Engineer: The target is thioredoxin from Campylobacterota, possibly just one domain of it: MKKITISLILIVLTLLAHDFGNVPEKKLSQIKKDRPLMVMIGKTHCIWCDSMAPQIKEIKEQYPKTVIYYMNVDKAPLDAINNNISELPVQLFYDKNGKEVARHVGYINKKGLLEYLRKYGVLVE

The starting binder is a nanobody: EVQLVESGGGLVQAGESLRLSCAASGSTSNAFITGWYRQPPGKQREGVAAIFSFEPPGYAESVKGRFAISKANAKNTVYLQMNSLRPEDTAVYYCKVLRGGNAYWGQGTQVTVSS

How does it sit?

Analyst: All structures and binding outcomes here come from computation, with nothing measured in the lab. Numbering runs sequentially along each chain, without an antibody scheme.

The nanobody covers a helical stretch of the target and the loop after it. Binder I33, A50 and F52 gather around target P77, while binder Y37, K96 and L98 surround target I81. Binder F32 and G101 meet the loop at target S86.

Engineer: The first candidate combines E55N and G58L in CDR2. What happens?

Analyst: Binder E55 lies near the like-charged target D74, and G58 grazes target P77. The pair ranks far worse, with no reliable pose. Leucine may crowd the helix, though the changes cannot be separated.

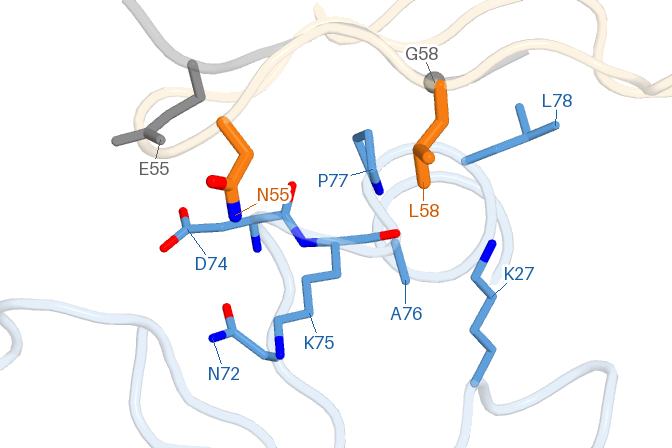
E55N and G58L overlaid on the parent's pose near target D74 and P77, with old side chains gray, new ones orange and target residues blue. These views use one predicted model apiece and draw its polar contacts as dashes; the text follows the consensus of the predictions, so the two can differ.

Engineer: What about F32L with G35D in CDR1?

Analyst: Binder F32 rests on target I85, S86 and L88, while G35 brushes target I81. Binding is predicted to be severely impaired, and the placement becomes uncertain. Losing the ring or putting a charge beside a hydrophobic side chain could each be costly.

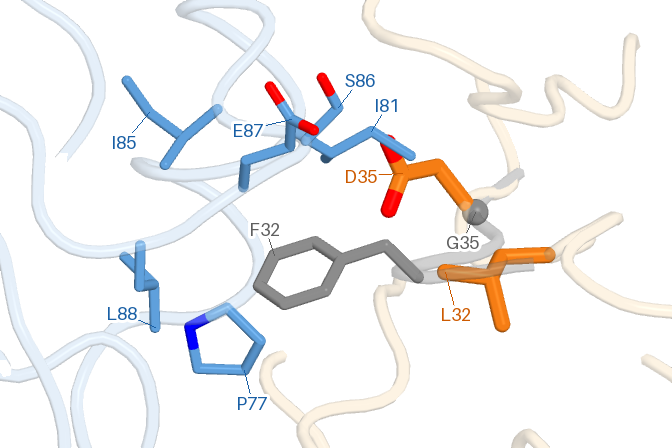
F32L and G35D on the parent's pose, with target I81, I85, S86 and L88.

Engineer: And I33F, in the same loop?

Analyst: Binder I33 lies against target P77 and I81. This candidate ranks far below the parent sequence and has no dependable docked structure. Phenylalanine is also hydrophobic, so the likely trouble is fitting a broad ring into a space suited to isoleucine.

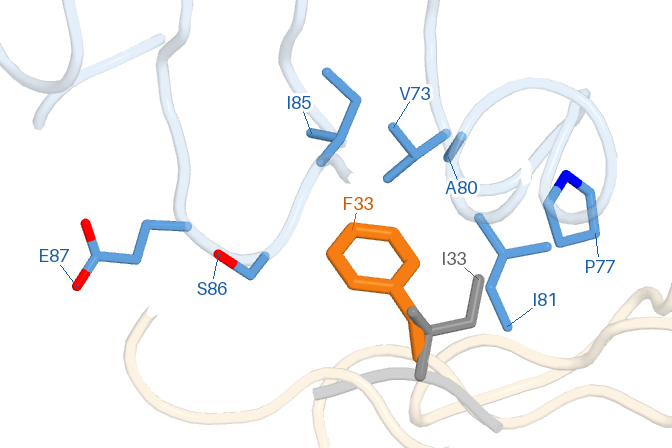
I33F with target P77, A80 and I81.

Engineer: What does K96I do in CDR3?

Analyst: Binder K96 leans on target I81 and hydrogen bonds to its backbone and to target N84. The change is predicted to impair binding greatly, leaving the pose unresolved. Lysine offers a long hydrocarbon stem with a hydrogen-bonding tip, and isoleucine probably fails to replace that reach and polarity.

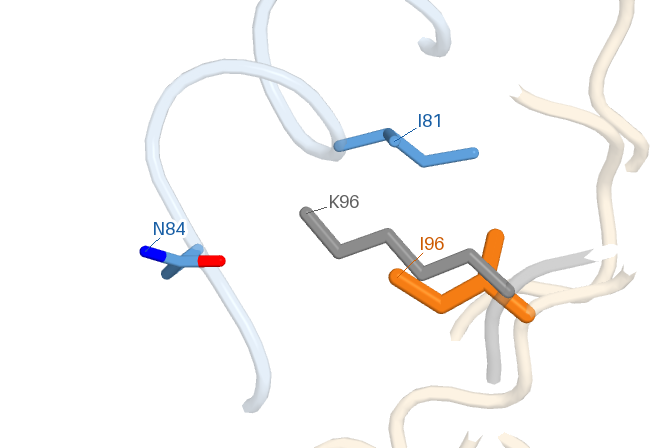
K96I with target I81 and N84.

Engineer: How do A50V in CDR2 and L98T in CDR3 fare together?

Analyst: Binder A50 nestles against target P77, L78 and I81, and L98 spans target I81, N84, I85 and S86. They rank far worse, and no convincing complex emerges. Valine might overfill one site, or threonine underfill the other.

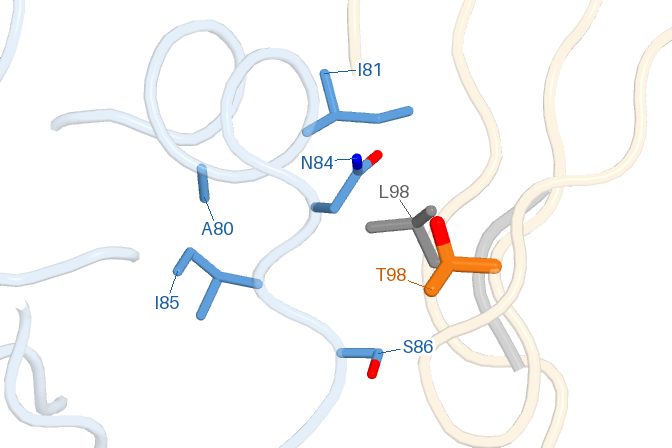
L98T on the parent's pose, with target I81, N84, I85 and S86.

Engineer: Suppose A50V comes with F52Y instead?

Analyst: Beside that same alanine, binder F52 contacts target V73 and P77. A large loss of binding is predicted, without a trustworthy pose. The shared valine is a suspect, but tyrosine also brings a hydroxyl toward a nonpolar patch, so neither is singled out.

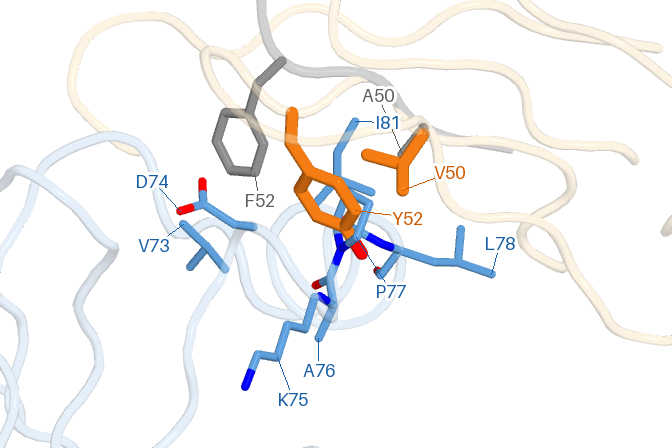
A50V and F52Y on the parent's pose, with target V73, P77, L78 and I81.

Engineer: What of K96F with L98Q?

Analyst: Both binder residues touch target I81 and N84, the lysine supplying hydrogen bonds. The ranking is far worse, and the nanobody has no settled position. Like isoleucine, phenylalanine cannot make those bonds, while glutamine may be a poor substitute for leucine's nonpolar surface.

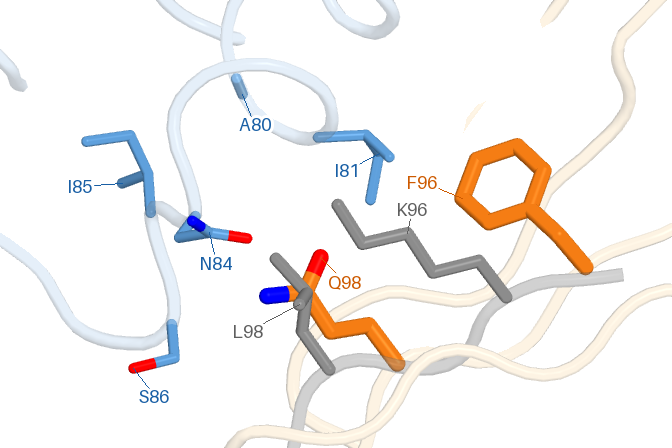
K96F and L98Q with target I81, N84 and S86.

Engineer: Back in CDR1, how does T34G do?

Analyst: Binder T34 only skims target I81. The candidate ranks worse. Glycine still skims I81, and binder I33 and F52 pick up target S86 and A80, respectively. However, binder F32 loses target I85, S86 and L88. Threonine may therefore support the loop shape that positions F32.

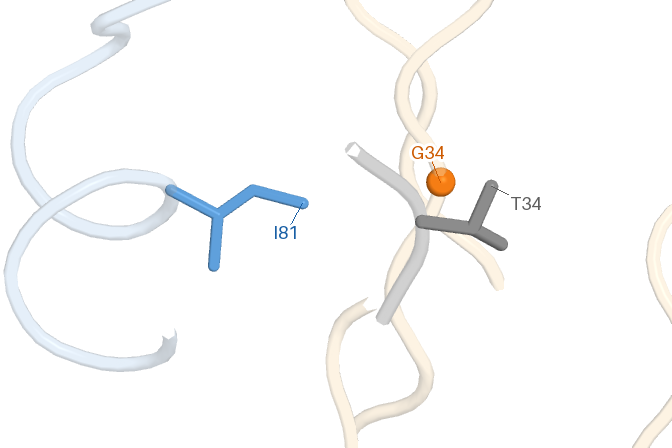
T34G with target I81.

Engineer: And A50D with L98Y?

Analyst: Binder A50 faces target P77, L78 and I81, and L98 bridges target I81 and the following loop. Predicted binding is badly impaired, with no clear docking. Burying aspartate among hydrophobic groups is usually expensive, and tyrosine may be too large, but their shares are unknown.

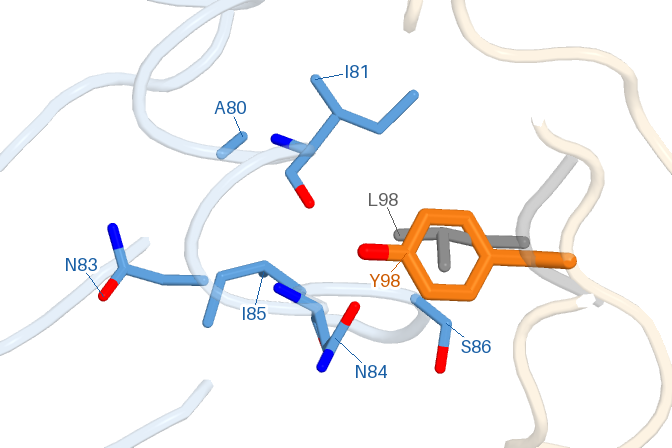
L98Y on the parent's pose, with target I81, N84, I85 and S86.

Engineer: What comes of G100R in CDR3?

Analyst: Binder G100 has no consistent contact with the target. This change is predicted to improve binding and joins the parent sequence. Arginine lightly touches target S86 and E87. Attraction to the acidic E87 is a plausible reason, although the contact is faint in this candidate.

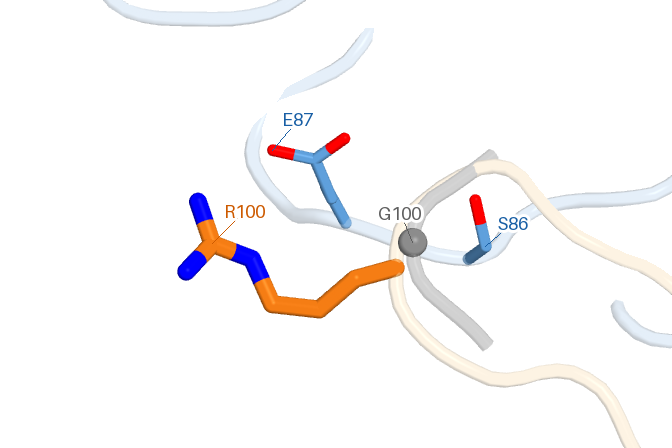
G100R with target S86 and E87.

Engineer: Next door, what about G101S?

Analyst: Binder G101 hydrogen bonds through its backbone to target S86. Serine ranks worse than the new parent sequence. It only grazes S86, and the backbone of binder R100 takes over the bond. Glycine may allow a loop geometry that even a small side chain disturbs.

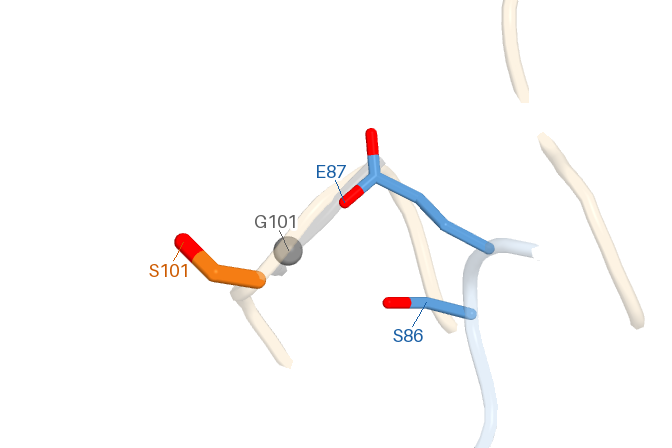
G101S with target S86 and E87.

Engineer: How about P56M in CDR2 with L98F?

Analyst: Binder P56 makes glancing contact with target D74 and P77, while L98 covers target I81 and N84 through S86. Together the changes rank far worse and yield no credible pose. Removing proline could loosen CDR2, or the ring could crowd leucine's site.

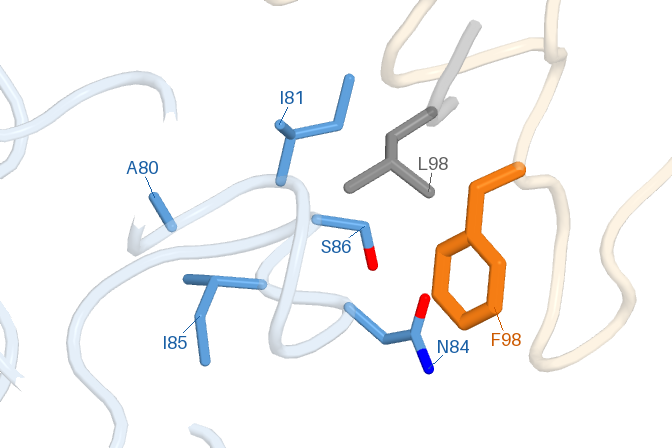
L98F with target I81, N84, I85 and S86.

Engineer: And E55G with R99Q in CDR3?

Analyst: Binder E55 now presses against the like-charged target D74, and R99 has no lasting target contact. The pair ranks better, so both carry forward. Neither new residue steadily touches the target, but binder F52 gains target A80. Relief of charge repulsion is plausible, though R99Q may contribute. E55N also removed that charge, which suggests its candidate suffered from G58L or from asparagine itself.

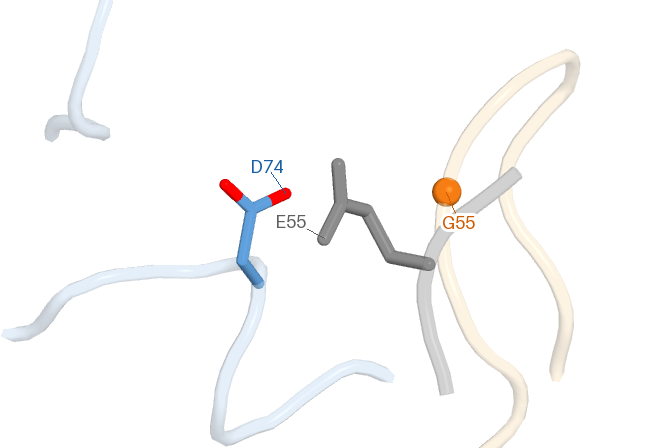
E55G with target D74.

Engineer: What does F32A do?

Analyst: In this parent sequence, binder F32 lies across target I85, S86, E87 and L88. The change is predicted to impair binding. Alanine keeps no regular target contact, presumably because a methyl group cannot reach the surface the ring covers.

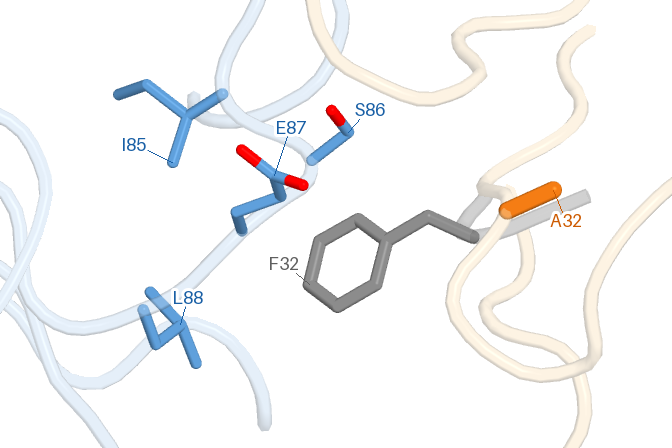
F32A with target I85, S86, E87 and L88.

Engineer: And G35Y?

Analyst: Binder G35 just brushes target I81. Tyrosine ranks far worse, and the complex has no well-defined arrangement. Considering the earlier aspartate as well, there may be little room for a side chain here.

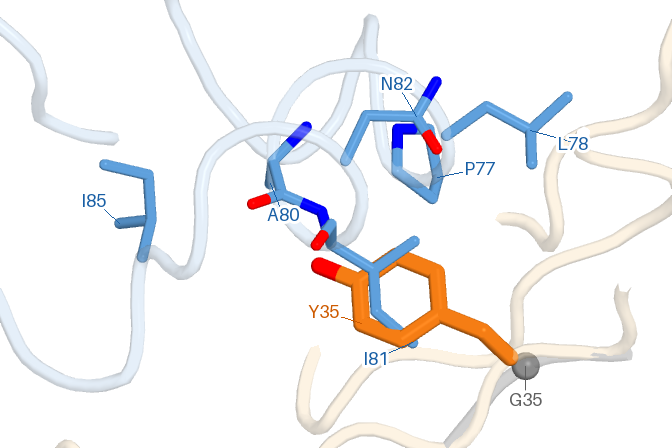
G35Y on the parent's pose, with target P77, I81 and I85.

Engineer: What about S53G with G55A in CDR2?

Analyst: Neither binder residue holds a steady target contact. The pair is predicted to improve binding, and both are kept. G53 stays clear, while A55 settles against target D74. Binder F52 trades target P77 and A80 for K43 and D74, and binder Y37 adds a hydrogen bond to the backbone of target I81. Alanine may supply contact without repulsion, or glycine may let the loop adjust.

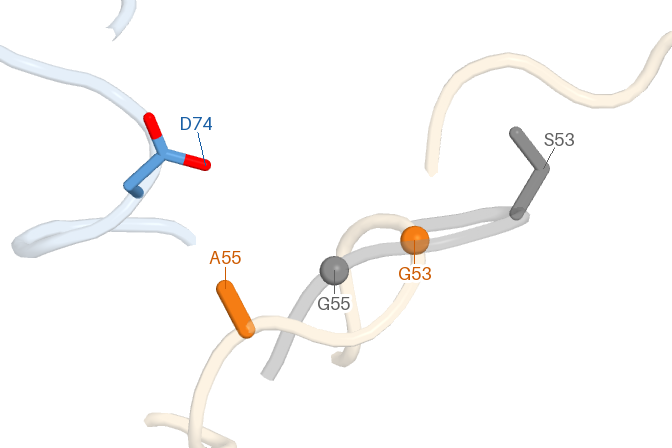
S53G and G55A with target D74.

Engineer: Which design comes out best overall?

Analyst: That last candidate, which ranks far better than the start and has a confidently predicted interface: EVQLVESGGGLVQAGESLRLSCAASGSTSNAFITGWYRQPPGKQREGVAAIFGFAPPGYAESVKGRFAISKANAKNTVYLQMNSLRPEDTAVYYCKVLQRGNAYWGQGTQVTVSS

Relative to the start, it carries S53G, E55A, R99Q and G100R. Binder R100 now forms a salt bridge with target E87.

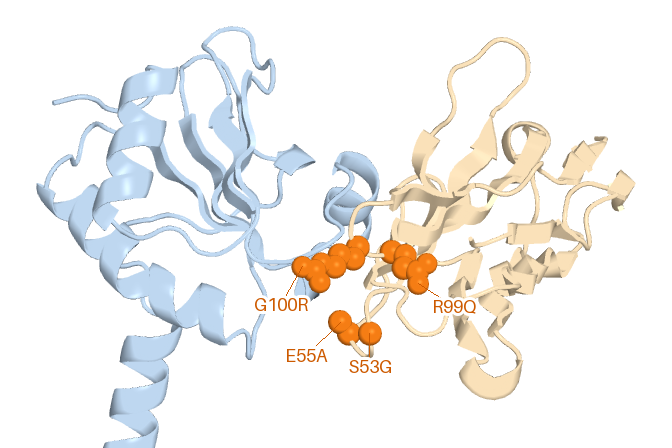
The final complex, with the target pale blue, the binder pale orange and side chains that differ from the start as orange spheres.

Engineer: So what does this target want from a binder?

Analyst: The predictions favor a close hydrophobic fit around target P77 and I81, supplied by binder I33, A50 and L98, with F52 nearby on target V73. The evidence for A50, F52 and L98 is less direct, since they change only in pairs. Binder K96 and Y37 add hydrogen bonds along target I81, N82 and N84, and position 96 seems to need a long side chain with a polar tip.

On the target's I85 to L88 loop, the predictions favor an aromatic ring at binder 32, apparently supported by T34, and glycine at binder 101. At the edges, they favor a positive residue at binder 100 near target E87 and a small neutral one at binder 55 near target D74. They argue against bulk at binder 33 or 35, a purely hydrophobic residue at binder 96, and probably acidic groups facing target D74 or the hydrophobic patch.